Antibody variants against a Bacillaceae DUF2922 domain-containing protein

The target, a DUF2922 domain-containing protein from Bacillaceae: MTKQLQLGFRTAEGGSMTLNIDHPVEPANAEQVSLVMDTIIEEEVFFTSTGAPLEKRSARLVERHVEDIELI

The starting antibody Fv, with heavy and light chains each numbered sequentially: VH: QVQLVQSGAEVKKPGSSVKVSCKASGGNIITLVISWVRQAPGQGLEYLGEVRLDNGKPNYNKKFKGRVTITADKSTSTAYMELSSLRSEDTAVYYCARLLVYGGLKLGVFDYWGQGTMVTVSS VL: DVVMTQSPLSLPVTLGQPASISCRSSQSLLDSYGEYDLNWFQQRPGQSPRRLIYKASRRSSGVPDRFSGSGSGTDFTLKISRVEAEDVGVYYCMQDLQLPYTFGQGTKLEIK

Structure prediction before any mutation:
């Protein structure tokens, strides 16, 4: 099983950016996650077609579970 | 403002060990990693390894594994690099530099460096 | 290990003229976020290294705009548009795609 921290940002002109971080720190800490997002905004590390992230919009922990079904 | 301050210069005999410290100040709650890089006189830069300050887990350049030990003291935000079985070719300036990380994401890579610690190995 | 190769290793430049330094990696430096994990450092005589460029082309805070980085894949370039006396020193590229992090051999820039 793998988990990702999914970060959503608003960009210029109503645009958005989603960043998926592998191996998030567990348990999730809201203050730490907020600081990570602020750091991403301040450092301008990532860009989209509508520019750099301007504002934090969302954060969620996403986990994927897979169960193989044996076919007859 | 992040600042990395290293311990003072050392003169050592062959076969002994040296331990250099690197204290980070101005930190935040995002994980800090301290990496160690050395430079022999007139030579280039060489990565030795690193340690996460939050849990003390190191990573070593395999070239130095077995001779280098990198540790952390979380309470003082200090990393230590110890090099054993010193030889004359270990004479170098030893730098620490920071990585700022969260999970698998690097937020800053060697954007701050310590002042360097000269280690001289002579008989 | 990723091998980083710089050229030239020695770069005498006339004051006010441009300079260009090449760095090549033994494999692509593209990361999972779509960025190139290539950094440029300047080391002035007697000083610690200072980061100039990260993510191949992004200028660090406080770095003059006469410095620029470019490139993709395995081929990267640092350019100085007009060399000043304070630019004397050794320039290193470094990959941070994978451990161990590795540096180029360095390029010594001198005013002739």
């Amino acid at each position: 099983m793998t988990k990702q921290l999914q970060l959503g940002f608003r960009t210029a002109e109503g645009g958005s950016m989603t960043l998926n971080i592998d191996h998030p720190v567990e348990p999730a800490n809201a203050e730490q996650v907020s600081l990570v997002m602020d750091t991403i905004i301040e450092e301008e590390v990532f860009f989209t077609s509508t520019g750099a992230p301007l504002e934090k919009r969302s954060a969620r922990l996403v986990e994927r579970h897979v169960e193989d079904i044996e076919l007859i | 403002q992040v600042q990395l301050v290293q311990s003072g210069a050392e003169v050592k005999k062959p076969g002994s060990s040296v331990k250099v410290s690197c204290k980070a100040s101005g930190g935040n709650i995002i994980t800090l990693v301290i990496s160690w890089v050395r430079q022999a006189p007139g030579q280039g830069l060489e990565y030795l390894g690193e340690v996460r300050l939050d849990n003390g887990k190191p990573n070593y350049n395999k070239k130095f594994k077995g001779r280098v030990t990198i540790t952390a003291d979380k309470s003082t935000s200090t990393a230590y690099m110890e090099l054993s079985s010193l030889r004359s070719e270990d004479t170098a300036v030893y730098y620490c530099a920071r990585l700022l990380v969260y999970g698998g994401l690097k937020l800053g890579v060697f954007d701050y460096w310590g002042q360097g610690t000269m280690v001289t190995v002579s008989s | 290990d990723v091998v980083m190769t710089q050229s030239p290793l020695s770069l005498p430049v006339t004051l006010g003229q441009p300079a260009s330094i090449s760095c090549r990696s033994s494999q692509s430096l593209l990361d999972s976020y779509g960025e190139y994990d290539l950094n440029w450092f300047q080391q002035r005589p007697g000083q610690s290294p200072r980061r100039l460029i990260y993510k191949a082309s992004r200028r660090s805070s406080g770095v003059p705009d006469r410095f620029s980085g470019s490139g993709s894949g395995t081929d990267f370039t640092l350019k100085i548009s007009r060399v000043e006396a304070e630019d004397v020193g050794v320039y290193y590229c470094m990959q941070d795609l994978q451990l161990p992090y590795t540096f180029g051999q360095g390029t010594k820039l001198e005013i002739k």

All structures and effects on binding here are computed predictions, not measurements.

1. Heavy I30A, in CDR-H1, leaves predicted binding about the same. The isoleucine rests against the target's helical Leu35 and Val36, whereas alanine only grazes target Gln32. Heavy Tyr102 and Leu107 also lose their contacts with target Pro24 and Thr39, respectively. A large hydrophobic side chain therefore seems dispensable at heavy position 30. The starting design remains the parent, the best design so far, on which the next trial builds.

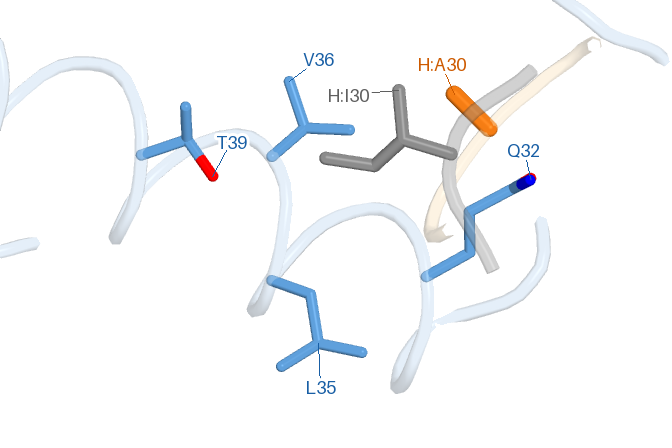
Heavy I30A, with the old side chain in gray, the new one in orange, and target Gln32, Leu35, Val36 and Thr39 in blue. Each close-up shows one of several predicted models, with close polar atoms joined by dashes; the discussion ignores those that don't recur across predictions.

2. Light E35I, in CDR-L1, is predicted to strengthen binding. The glutamate hardly reaches target Val45, while isoleucine settles against Phe46 in the same target loop. Heavy Gly108 gains a backbone hydrogen bond to target Glu43 and light Lys55 meets target Val45, although heavy Leu107 leaves target Ile40. This target loop is both acidic and hydrophobic, so shedding a negative charge probably helps. The variant becomes the parent.

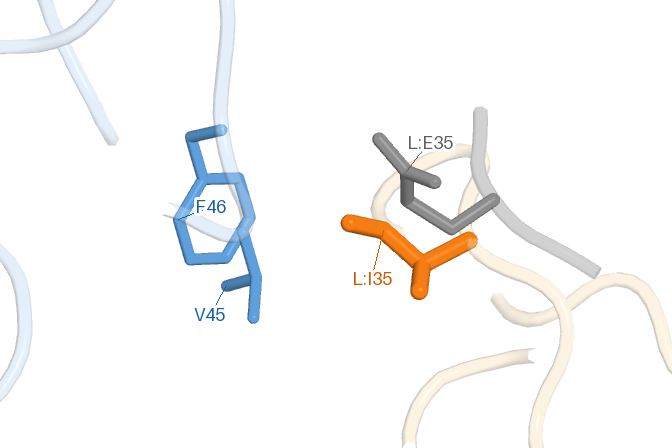
Light E35I beside target Val45 and Phe46.

3. With heavy I29L, the modelled interaction is essentially unchanged. This CDR-H1 isoleucine lies against target Glu31 and Gln32 and makes a backbone hydrogen bond to the latter. Leucine merely brushes target Leu35, and light Ile35 loses its contact with target Phe46. The contacts do not explain why these losses cost so little, and the change is not kept.

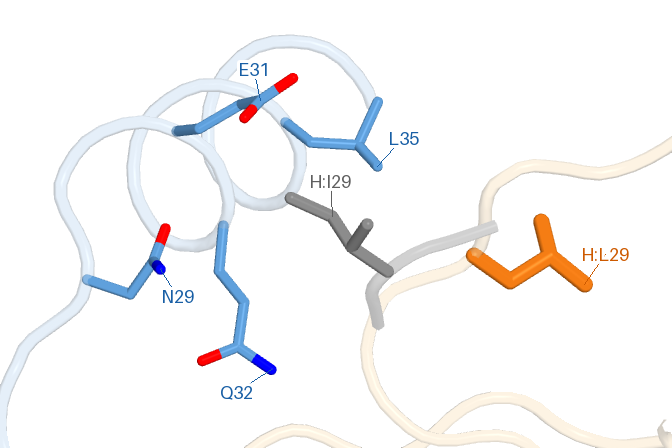
Heavy I29L with target Asn29, Glu31, Gln32 and Leu35.

4. Heavy G103D, in CDR-H3, is predicted to weaken binding. Glycine makes only glancing contact with target Asp22 and His23, yet the aspartate variant cannot be placed reliably on the target. The loop may need glycine's small size or backbone freedom, and a carboxylate near target Asp22 could add repulsion. The parent stays.

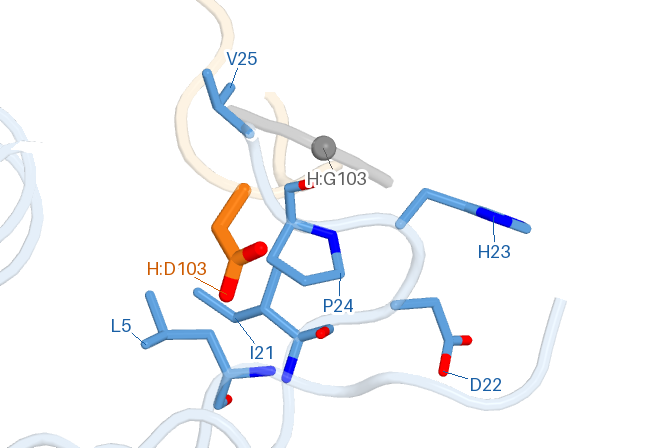
Heavy G103D, overlaid on the parent's pose, near target Ile21, Asp22, His23 and Pro24.

5. The modelled interaction gets stronger with light Y54K, a framework change. Tyrosine lies against target Glu43 and Val45 and hydrogen-bonds to the Glu43 backbone. Lysine stays against that glutamate and forms a salt bridge with it, while heavy Gly108 loses its hydrogen bond to the same residue. Pairing the charges plausibly outweighs the lost contacts. The new parent carries light E35I/Y54K.

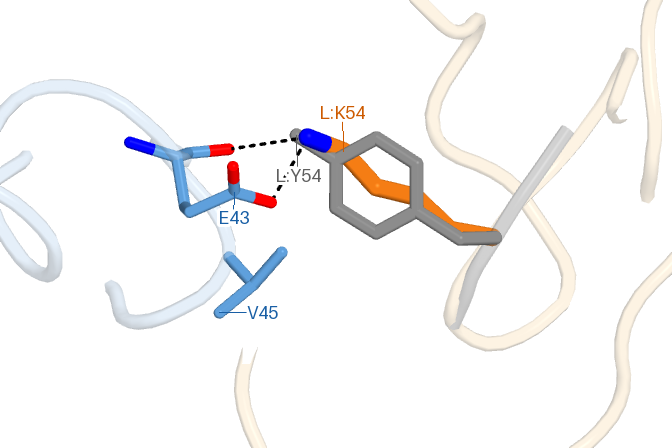
Light Y54K beside target Glu43 and Val45.

6. Light Y33N, in CDR-L1, makes the modelled interaction weaker. The tyrosine spans the target's strand residue Leu19 and loop residue Phe46, but asparagine reaches only Phe46. Heavy Leu105 and Leu107 pick up target Phe46 and Ile40, respectively, without making up the difference. A short polar side chain probably covers this hydrophobic patch poorly, and the parent keeps its tyrosine.

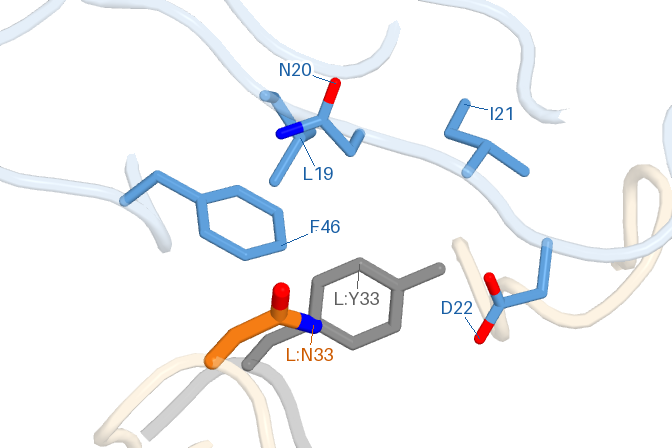
Light Y33N with target Leu19, Asn20, Ile21, Asp22 and Phe46.

7. Light R58K, in CDR-L2, is predicted to weaken binding greatly. Arginine lies along target Val45 and Phe47. Lysine instead forms a salt bridge with target Glu44, and the antibody sits differently on the target. Since both residues are positive, charge alone appears insufficient, and arginine's reach and flat guanidinium group may suit the aromatic surface better. The change is dropped.

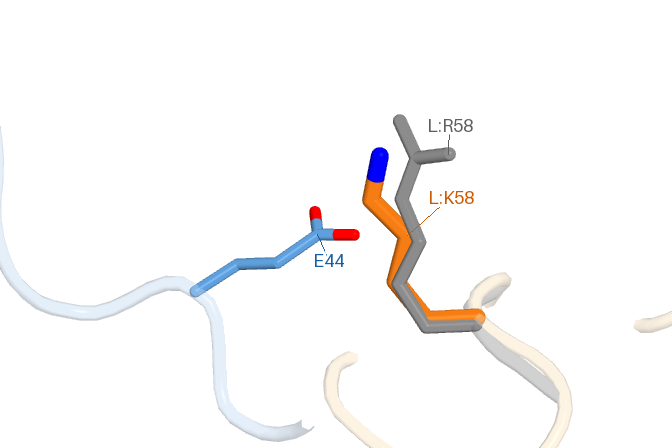
Light R58K near target Glu44, with the parent overlaid on the variant's pose.

8. With heavy L105Q/L107Y, both in CDR-H3, the modelled interaction gets much weaker. In the parent, heavy Leu105 contacts target Ile21 and Ile40, and heavy Leu107 contacts target Val36 and Thr39. The variant has no dependable placement. Glutamine may be too polar, or tyrosine too bulky, for this hydrophobic surface between strand and helix, but their effects cannot be separated. Both leucines stay.

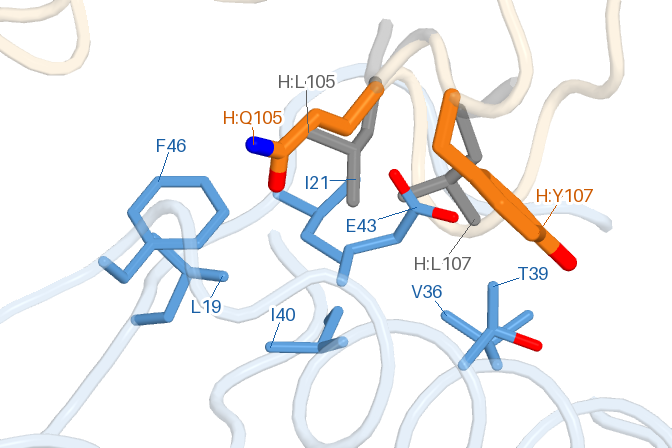
Heavy L105Q/L107Y, overlaid on the parent's pose, among target residues including Ile21, Val36, Thr39 and Ile40.

9. Light Y33M is predicted to weaken binding. Where tyrosine touches target Leu19 and Phe46, methionine holds no consistent contact. Taken with the asparagine result, this suggests that the site favors a broad, rigid ring, which a flexible hydrophobic chain does not replace. The parent is retained.

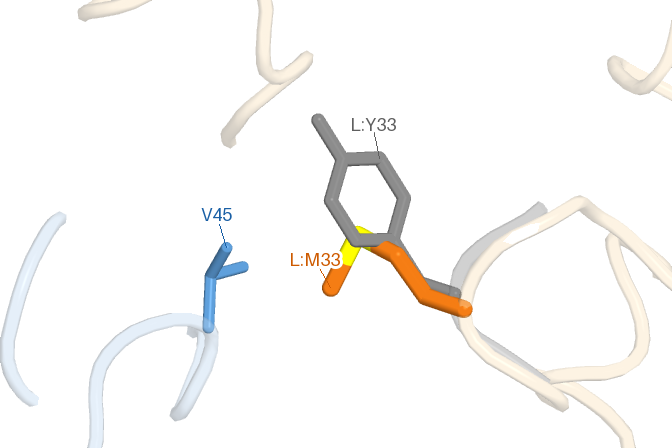
Light Y33M and target Val45, with the parent overlaid on the variant's pose.

10. Heavy L105D/light I35V gives a weaker modelled interaction. Aspartate gives up the leucine's packing against target Ile21 and Ile40 and only skims the surface, while valine contacts target Phe47 in place of Val45 and Phe46. Heavy Leu107 gains target Ile40, but heavy Ile29 and Tyr102 lose helix contacts, and heavy Asp111 comes close to the like-charged target Glu43. A charge at a hydrophobic site is a plausible cause, though this trial isolates neither change. Neither is kept.

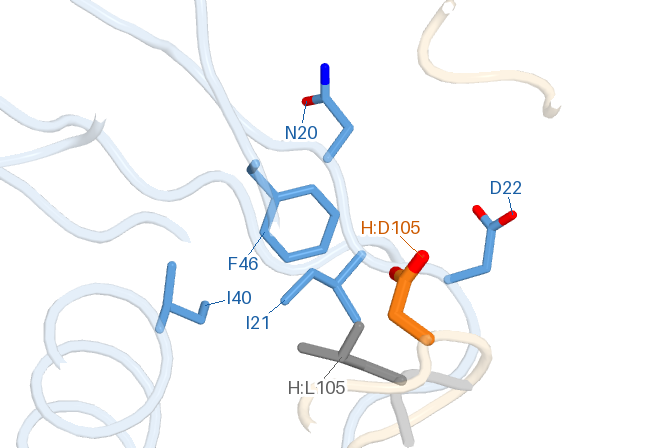
Heavy L105D with target Asn20, Ile21, Asp22, Ile40 and Phe46.

11. Predicted binding weakens with heavy I30Y. Tyrosine keeps the isoleucine's contacts with target Leu35 and Val36, extends to target Thr39, and hydrogen-bonds to both Thr39 and the Leu35 backbone. Meanwhile heavy Asn28 loses target Leu35, and heavy Ile29 trades target Glu31 for Leu35. The larger ring may displace its neighbors, so extra contacts at one position need not improve the whole interface. The parent stands.

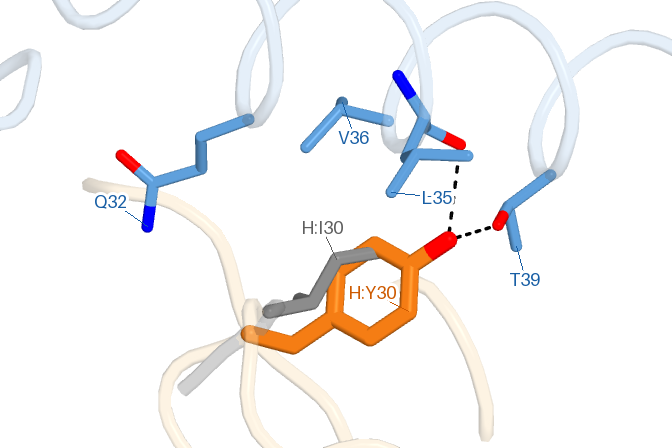
Heavy I30Y beside target Gln32, Leu35, Val36 and Thr39.

12. Heavy G104S/G108K, in CDR-H3, is predicted to strengthen binding greatly. Serine preserves the glycine's backbone-to-backbone hydrogen bond with target Asp22, adds another bond to that backbone, and rests against the residue. Lysine replaces a glycine with no lasting contact and forms a salt bridge while lying against target Glu43. Heavy Leu107 also regains target Ile40. Firmer strand pairing, better charge matching or both could account for the gain. The two changes enter the parent together.

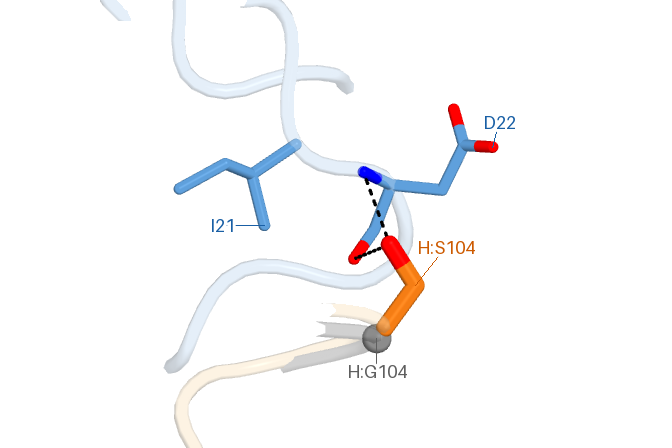
Heavy G104S beside target Ile21 and Asp22.

13. The modelled interaction becomes much weaker with heavy G103H. The glycine lightly touches target Ile21, Asp22 and His23, and with histidine no trustworthy bound arrangement emerges. Because the chemically different aspartate also does poorly, limited room or backbone geometry is a likelier explanation than charge alone. Glycine stays.

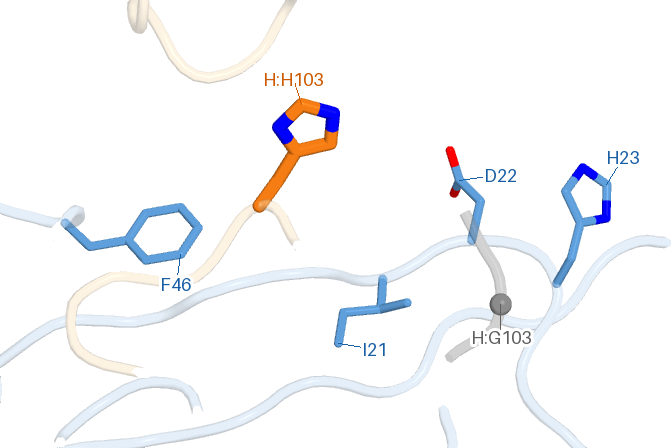
Heavy G103H, overlaid on the parent's pose, with target Ile21, Asp22, His23 and Phe46.

14. Light I35V on its own makes no appreciable difference to predicted binding. Valine keeps the contact with target Phe46 but not Val45, and light Tyr33 loses a hydrogen bond to the backbone of target Asn20. This tolerance points toward heavy L105D as the damaging change in trial 10, although the parent there is different. Isoleucine is retained.

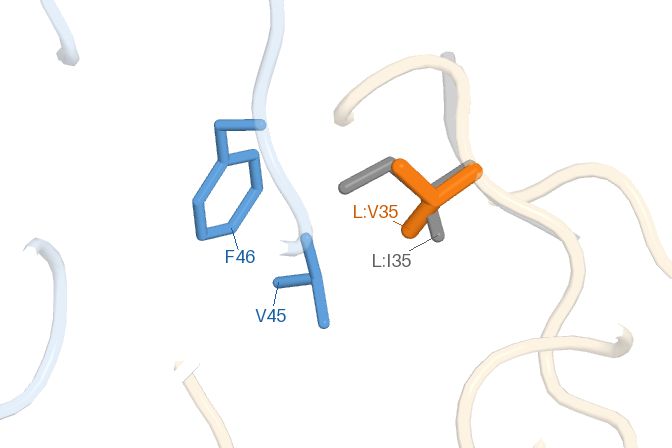
Light I35V beside target Val45 and Phe46.

15. With heavy T31V/light I35N, the modelled interaction stays about level. Heavy position 31, in CDR-H1, remains peripheral: threonine grazes target Gln32, and valine grazes both that residue and target Val25. Asparagine swaps the isoleucine's packing against target Val45 and Phe46 for a hydrogen bond to the Val45 backbone. Unless the changes offset each other, the gain in trial 2 may owe more to removing glutamate than to adding isoleucine. Neither change is carried forward.

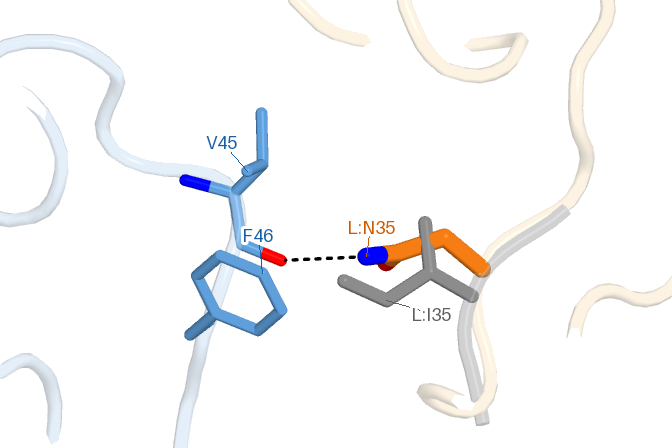
Light I35N beside target Val45 and Phe46.

The best design is the one from trial 12, which carries light E35I/Y54K and heavy G104S/G108K and is predicted to bind much more strongly than the start.

Its sequence: VH: QVQLVQSGAEVKKPGSSVKVSCKASGGNIITLVISWVRQAPGQGLEYLGEVRLDNGKPNYNKKFKGRVTITADKSTSTAYMELSSLRSEDTAVYYCARLLVYGSLKLKVFDYWGQGTMVTVSS VL: DVVMTQSPLSLPVTLGQPASISCRSSQSLLDSYGIYDLNWFQQRPGQSPRRLIKKASRRSSGVPDRFSGSGSGTDFTLKISRVEAEDVGVYYCMQDLQLPYTFGQGTKLEIK

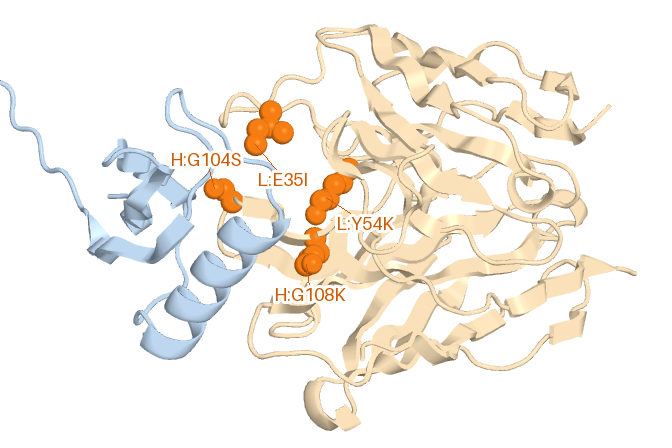
The whole final complex, with the target in pale blue, the antibody in pale orange, and side chains that differ from the start as orange spheres.

The predictions favor a hydrophobic center built from CDR-H3. Heavy Tyr102, which is never varied, covers a broad patch including target Leu5, Ile21, Val25 and Val36, and heavy Leu105 and Leu107 continue across target Ile21, Val36, Thr39 and Ile40. Among them, heavy position 103 does best as glycine. On the light chain, the preferences are tyrosine at 33, against target Leu19 and Phe46, and arginine at 58, against target Glu44, Val45 and Phe47.

Around that center, the predictions favor positive charge facing target Glu43. Light Lys54 helps as a single change, while heavy Lys108 is supported only together with heavy Ser104, which hydrogen-bonds to the backbone of target Asp22. Light position 35 accepts several uncharged side chains, and CDR-H1 tolerates leucine at heavy 29 or alanine at heavy 30.

The predictions argue against acidic residues at light 35 and probably heavy 105, added bulk at heavy 30 or 103, replacing heavy Leu105 and Leu107 together with more polar residues, removing the ring at light 33, and treating lysine as a substitute for light Arg58.